Shaping a nanobody against a bacterial TIR domain protein

The target is a TIR domain-containing protein from Nitrospirota, and the binder is a 120-residue nanobody. Nothing here is measured: all structures and effects on binding are computed.

Target sequence: MTQQKITIFISHAKDDETLAILLKDFLENIFLNANFFVSGSDLGGGEVWIEELRDKLESATAIIALITPYAVENKWVYFEAGAGFAQRRSIPLIADGMTFKTLPIPLSLLQGRTFDISGLKALTSDIAILMVS

Starting nanobody: EVQLVESGGGLVQPGGSLRLSCAASGFKYDVLATAWFRQAPGKEREFVAESFIVGVTNYGASVVGRFTMSRDDSKNTVYLQMNSLRAEDTAVYYCAAVELTRSLRLNHYWGQGTLVTVSS

Modelled complex:
């Protein structure tokens, strides 16, 4: 049995880039045998970029959607979260004043976690469980 | 004061087995993950295994199928069972842990290491 490095995809709105980098740094210090991809959620480039995005989303063990008031207005955050929906690989991480009650459909259909001690602990467990699925 | 103390290293013949222990003390908060790394002379530190709070364990490609990581929470001790040892497993083995504080910061801790020598 051969194990490979897992891939963790972090989806975020452009305005949340600093928070996304902090989340990446946080997770990479927990998941020591993992590759991280932080989305560039602003598409302005060529079609090679979209093929790379598709490949990263398909191979991702987990897709973490960083949900803020900016993110709920960003079509690419929904698109990226949707990539893992059927396999239950997409996990909203709610921050910056958002609550489960304020999540719009379809994000509210995913089991999400809060950006606090209990939520980050649960998120760690969620990602770890996906590694063996 | 958090301490991680490795033990169980030694000299073993190829094909043999060893069990390493990492005794932990002094944590104030939740430990999200514990890990084993190794460093052979002249080489960079290599990931060996990592266990998460939920009990899931991930292994490096060079040891999967041969090494098994386990934990005994009642003793605050993590183990690495090493079977079918090979000469390339010769290294200093280090235990590490990641603690999540109430301020959402991660504290990292490392042990001093224990030497494993696989030689005929």
């Amino acid at each position: 049995m051969t194990q490979q490095k897992i891939t963790i995809f972090i989806s975020h709105a452009k305005d949340d880039e600093t928070l996304a980098i902090l989340l990446k740094d946080f997770l990479e210090n927990i998941f020591l045998n993992a590759n991280f991809f932080v989305s560039g959620s602003d598409l302005g480039g060529g079609e090679v970029w979209i093929e790379e995005l598709r490949d990263k989303l398909e191979s991702a063990t987990a897709i973490i959607a960083l949900i803020t008031p900016y993110a709920v207005e960003n079509k690419w955050v929904y698109f990226e979260a949707g990539a893992g929906f059927a396999q239950r690989r997409s996990i909203p991480l709610i921050a910056d004043g958002m609550t489960f009650k304020t999540l719009p459909i379809p994000l509210s259909l995913l089991q999400g976690r809060t950006f606090d001690i209990s939520g980050l602990k649960a998120l760690t467990s969620d990602i770890a469980i996906l590694m063996v699925s | 004061e958090v301490q991680l103390v490795e033990s169980g290293g030694g000299l073993v013949q190829p094909g043999g087995s060893l069990r390493l222990s990492c005794a932990a003390s002094g944590f104030k908060y939740d430990v999200l993950a514990t890990a084993w790394f190794r460093q052979a002379p002249g080489k960079e530190r290599e990931f060996v295994a990592e266990s998460f709070i939920v009990g899931v364990t991930n292994y490096g490609a060079s040891v999967v199928g041969r090494f098994t990581m386990s934990r005994d929470d009642s003793k605050n001790t993590v183990y690495l069972q090493m079977n079918s040892l090979r000469a390339e497993d010769t290294a200093v083995y280090y235990c590490a842990a990641v603690e999540l504080t109430r301020s959402l910061r991660l504290n990292h801790y490392w042990g001093q290491g224990t030497l494993v020598t696989v030689s005929s």

Numbering runs sequentially along each chain, without an antibody scheme. The site on the target is largely helical and hydrophobic. One stretch supplies F26, N29 and I30, followed by loop residues F31, L32 and N33. Another runs from I117 to V132 and includes the charged K121. Each mutant is built on the best design so far, called the template.

1. V56F/N58S is predicted to weaken binding greatly. In CDR2, F56 keeps valine's contacts with target A128 and I129 and adds V132, but the shorter S58 only grazes target M131, and binder V54 loses target I129. The ring may displace its neighbor, or serine may give up useful packing; the two effects cannot be separated.

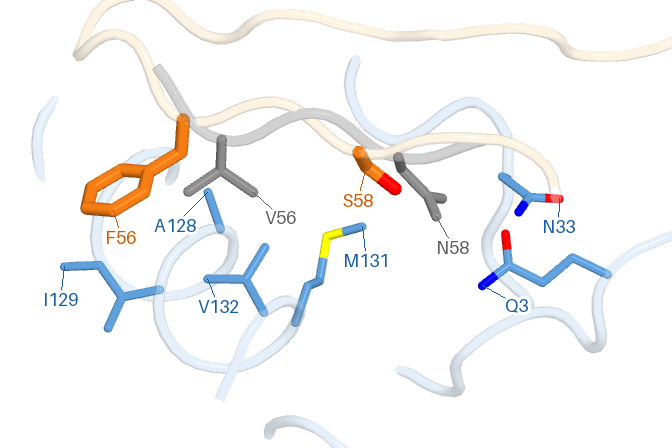
V56F/N58S near target A128, I129, M131 and V132, with old side chains gray, new ones orange and target residues blue. Only one of the repeated predictions is pictured each time, with dashes for its possible hydrogen bonds; only those that persist from model to model count as bonds in the text.

2. As a result of V56W/H108T, modelled affinity falls sharply. In the template, V56 rests on target A128 and I129, while H108 in CDR3 hydrogen-bonds to target N29. The mutant cannot be placed reliably, so crowding by tryptophan and loss of the hydrogen bond are only possible explanations.

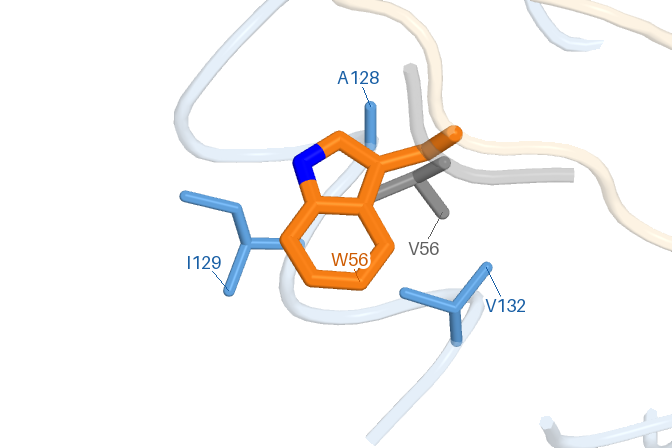
V56W beside target A128, I129 and V132.

3. Introducing L32I/L100V is expected to lower binding substantially. Binder L32 in CDR1 touches target I30 and K121, whereas isoleucine reaches only I30. V100 still meets target F26, but binder R102 loses target I117. Both new side chains branch close to the backbone, suggesting that shape and reach matter even when hydrophobicity is conserved.

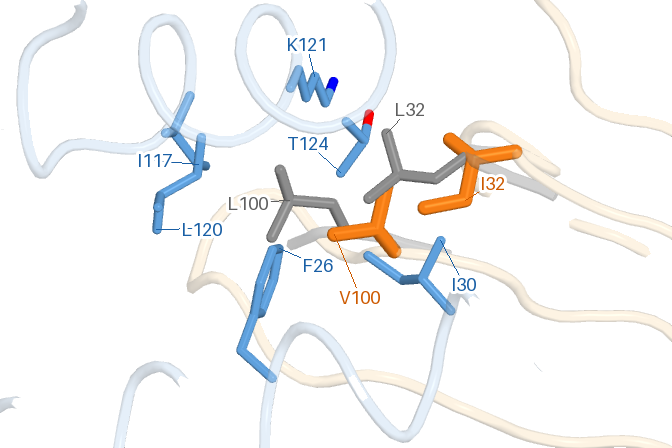
L32I/L100V with target F26, I30, I117 and K121.

4. The binder with F52L/T101G is predicted to bind far less avidly than the template. F52 lies against target I30, F31, A128 and M131, while T101 only brushes target I117. No dependable complex emerges for the mutant. Leucine may underfill the ring's space, and glycine may loosen CDR3.

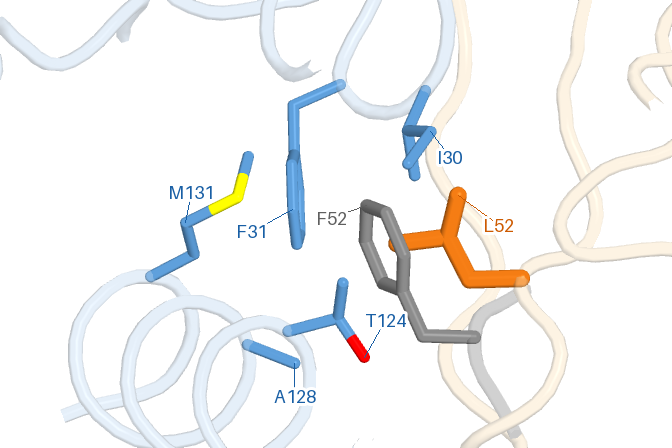
F52L among target I30, F31, A128 and M131.

5. For L104K/L106F, the predicted outcome is a large loss of affinity. In the template's CDR3, L104 contacts target D116, I117 and L120, and L106 contacts target F26, N29 and I30. The mutant's position is uncertain, but a charge on a mostly nonpolar patch and an oversized ring are both plausible costs.

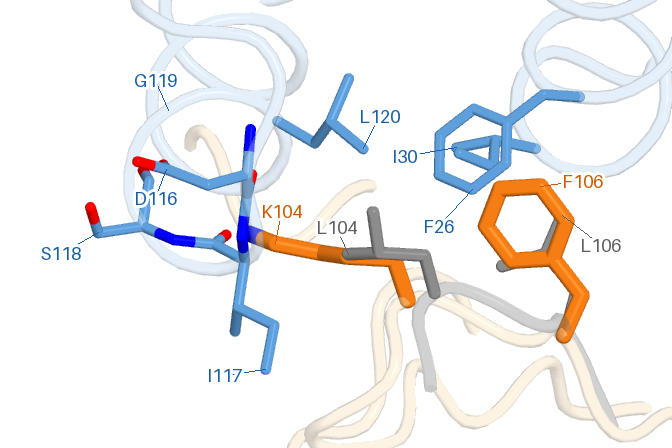
L104K/L106F laid onto the template's pose, near target F26, I30, I117 and L120.

6. E50I/L104I is computed to weaken binding severely. Binder E50 packs against target L32 and hydrogen-bonds to its backbone, a bond that an isoleucine side chain cannot make. The other swap reshapes the side chain facing target I117 and L120. With no trustworthy mutant structure, blaming the missing bond remains an inference.

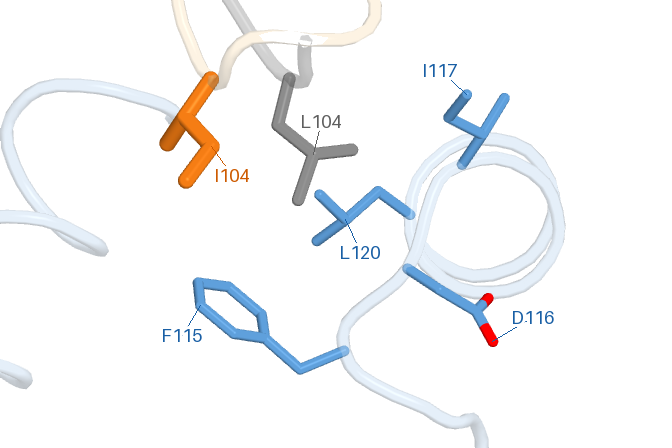
L104I overlaid on the template's pose, beside target D116, I117 and L120.

7. With V98H/L100M, predicted affinity drops steeply. Binder V98 sits at the edge of contact with target N29 and I30, and L100 leans on target F26. The new contacts cannot be assigned. Histidine may be too large or polar here, and flexible methionine may fit less well than leucine.

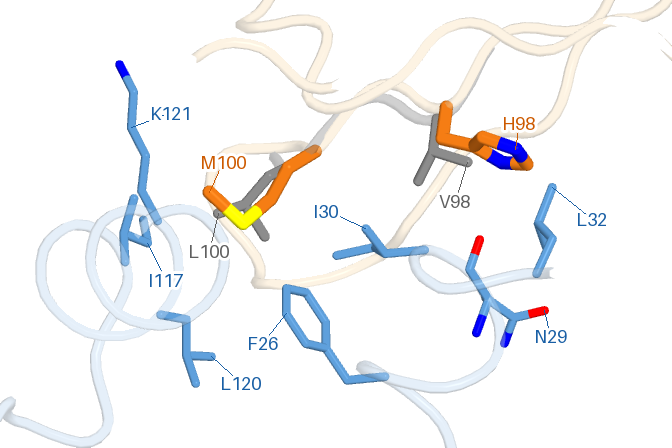
V98H/L100M near target F26, N29, I30 and L32.

8. Introducing D30E/N58H is expected to raise binding. E30 in CDR1 preserves the salt bridge to target K121, while H58 keeps target M131 and also reaches I6. Elsewhere, binder R102 loses target I117 and binder L104 loses target D116. The broader packing of the histidine ring may explain the gain, though the longer acid could contribute. This mutant becomes the template.

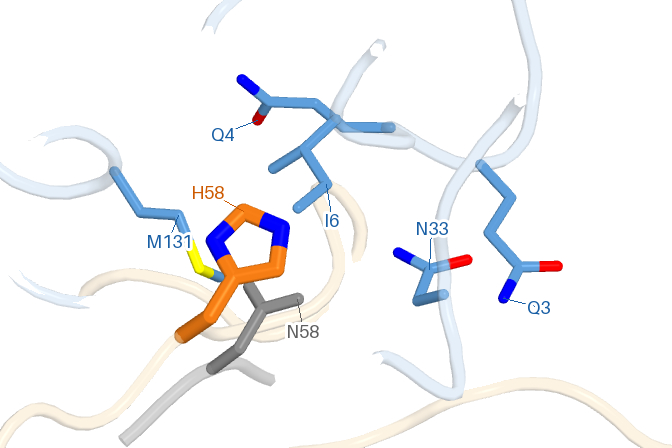
N58H with target Q3, I6, N33 and M131.

9. The binder with E30D/L104G is predicted to bind much less avidly than the template, and its placement is unresolved. Aspartate at binder position 30 already pairs with target K121 in the starting design, so suspicion falls mainly on glycine. It removes the side chain covering target I117 and L120 and probably makes the loop more flexible.

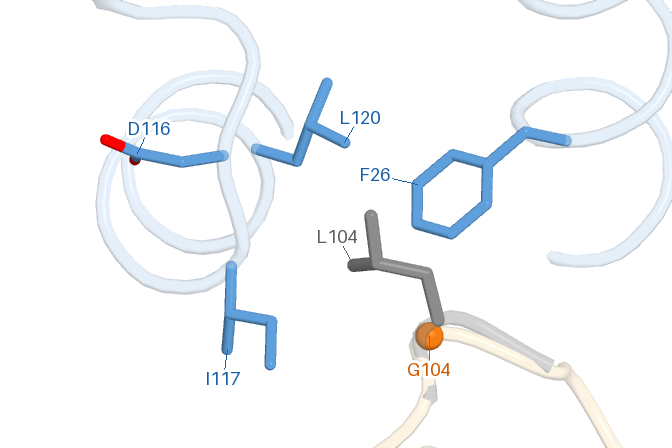
L104G laid onto the template's pose, near target F26, I117 and L120.

10. For L106W/H108L, the computed outcome is a heavy loss of affinity. Template L106 fits against target F26, N29 and I30, and H108 hydrogen-bonds to the backbone of target N29. Modelling finds no convincing arrangement for the mutant. Tryptophan may be too bulky, and leucine's side chain cannot replace the hydrogen bond.

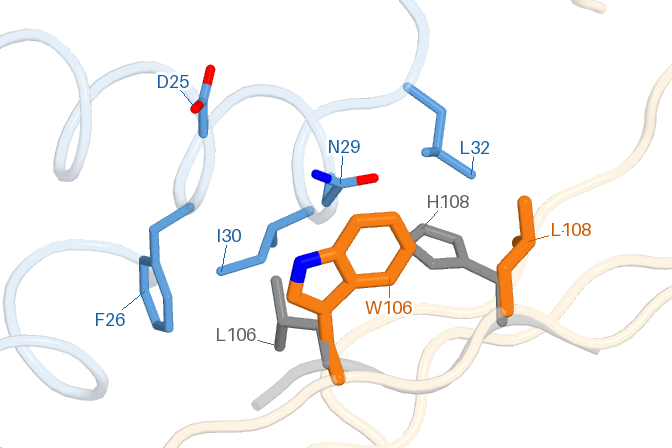
L106W/H108L overlaid on the template's pose, with target F26, N29 and I30.

11. R105F/L106V is predicted to strengthen binding. Neither arginine nor phenylalanine at 105 makes a lasting target contact, and V106 meets target F26, N29 and I30 just as leucine does. Binder H58 gains target N33, while F52 loses target I30. These contacts do not clearly explain the gain, which may reflect how CDR3 settles. Both swaps pass into the template.

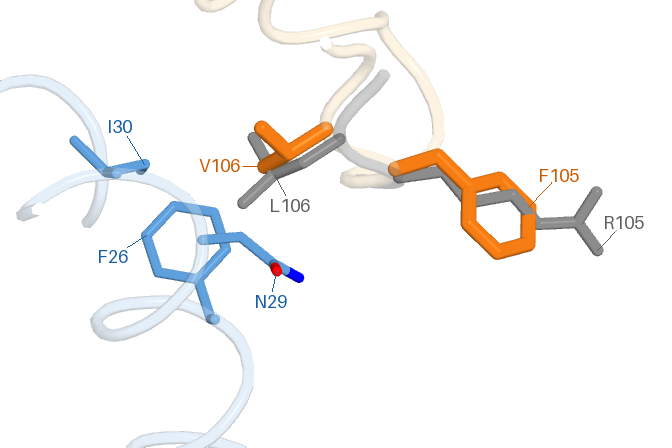
R105F/L106V with target F26, N29 and I30.

12. After F52Y/Y59H, modelled affinity roughly holds. Y52 keeps the ring's contacts with target F31, A128 and M131, and either residue at 59 merely skims target Q3. Packing gains and losses appear elsewhere. An aromatic ring at 52 seems to serve with or without a hydroxyl, and the template stays as it is.

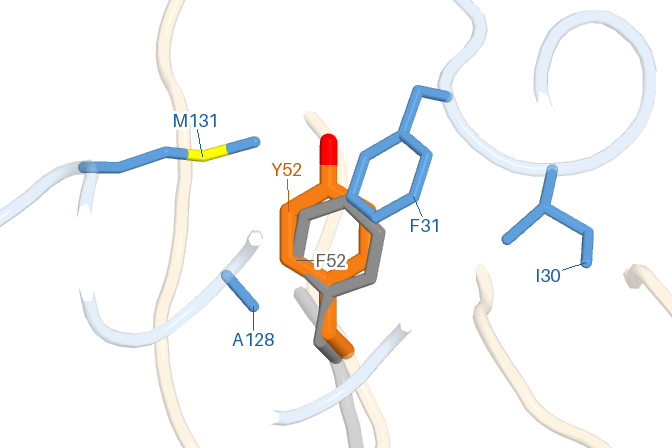
F52Y among target I30, F31, A128 and M131.

13. Introducing H58N/L104V is expected to leave binding essentially intact. N58 retains target M131 but gives up target Q3 and N33, including a hydrogen bond to the latter. V104 keeps target I117 and trades L120 for F26. Either histidine's extra contacts are dispensable here or valine compensates. Neither swap is kept.

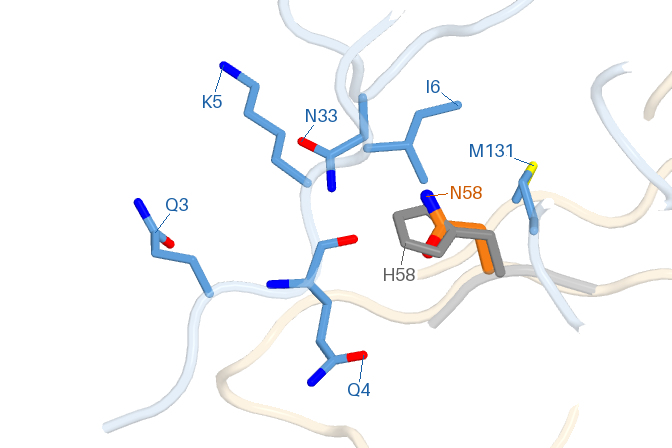
H58N near target Q3, N33 and M131.

14. The binder with Y59T/L104I is predicted to bind about as avidly as the template, which is retained. Position 59 stays peripheral, grazing target Q4 instead of Q3. I104 keeps target L120 and exchanges I117 for L22. This tolerance points to E50I as the likelier cause of the loss in mutant 6, although the templates differ.

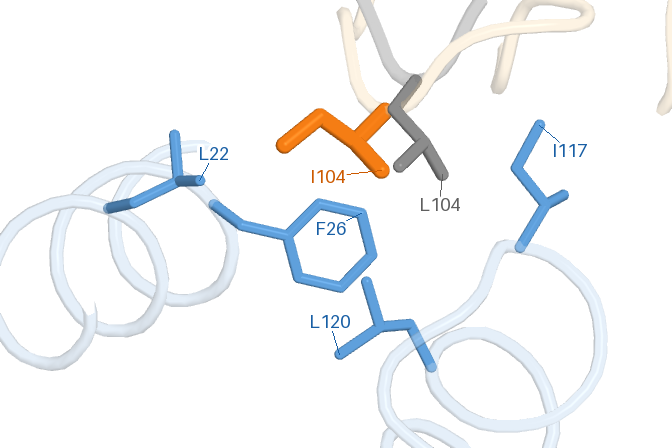
L104I with target L22, F26, I117 and L120.

15. For V56Y/V98L, the predicted outcome is a loss of affinity. Y56 meets target A128, I129 and V132, and L98 meets target I30 and L32, as the template's valines do. Binder F47 even gains target L32, so the contacts alone do not explain the decline. The larger side chains may fit less comfortably, and neither is carried forward.

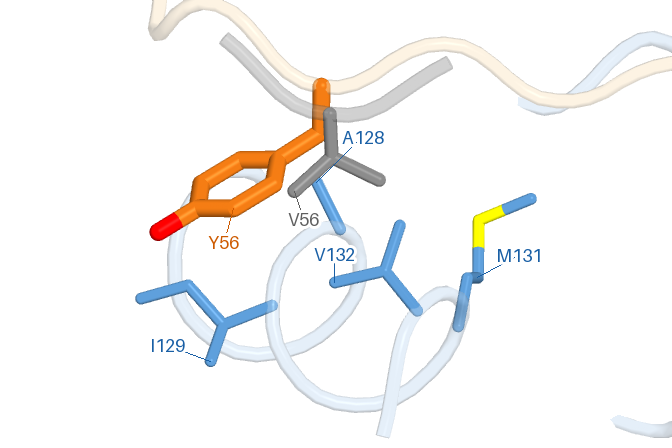
V56Y beside target A128, I129, M131 and V132.

The best design is mutant 11, which carries D30E/N58H/R105F/L106V. It is predicted to bind far better than the starting nanobody, and its interface is modelled with confidence.

Final nanobody: EVQLVESGGGLVQPGGSLRLSCAASGFKYEVLATAWFRQAPGKEREFVAESFIVGVTHYGASVVGRFTMSRDDSKNTVYLQMNSLRAEDTAVYYCAAVELTRSLFVNHYWGQGTLVTVSS

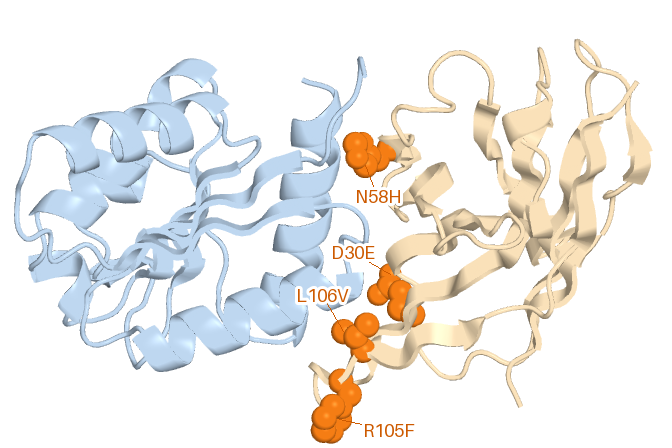
The final complex, with the target pale blue, the binder pale orange and the side chains of D30E/N58H/R105F/L106V as orange spheres.

For this target, the predictions favor closely fitted hydrophobic side chains with a few polar anchors. Because every swap comes paired with another, the preference at any single position is an inference. In CDR2, an aromatic residue at 52 suits target F31, A128 and M131, and valines at 54 and 56 cover the helix around target I129. In CDR3, V98, L100 and V106 cover the patch around target F26 and I30, while 104 accepts leucine, isoleucine or valine. Phenylalanine at 105 accompanies a predicted gain without steadily touching the target, and position 59 tolerates change.

The favored polar anchors are an acid at binder position 30 for target K121, E50 for the backbone of target L32, and H108 for target N29. Histidine at 58 adds a bond to target N33, though asparagine may suffice. The predictions argue against aromatic bulk at 56 or 106, larger residues at 98, and lysine or glycine at 104. They also advise caution in reshaping binder L32 or L100, removing the ring at 52, or giving up the hydrogen bonds from 50 and 108.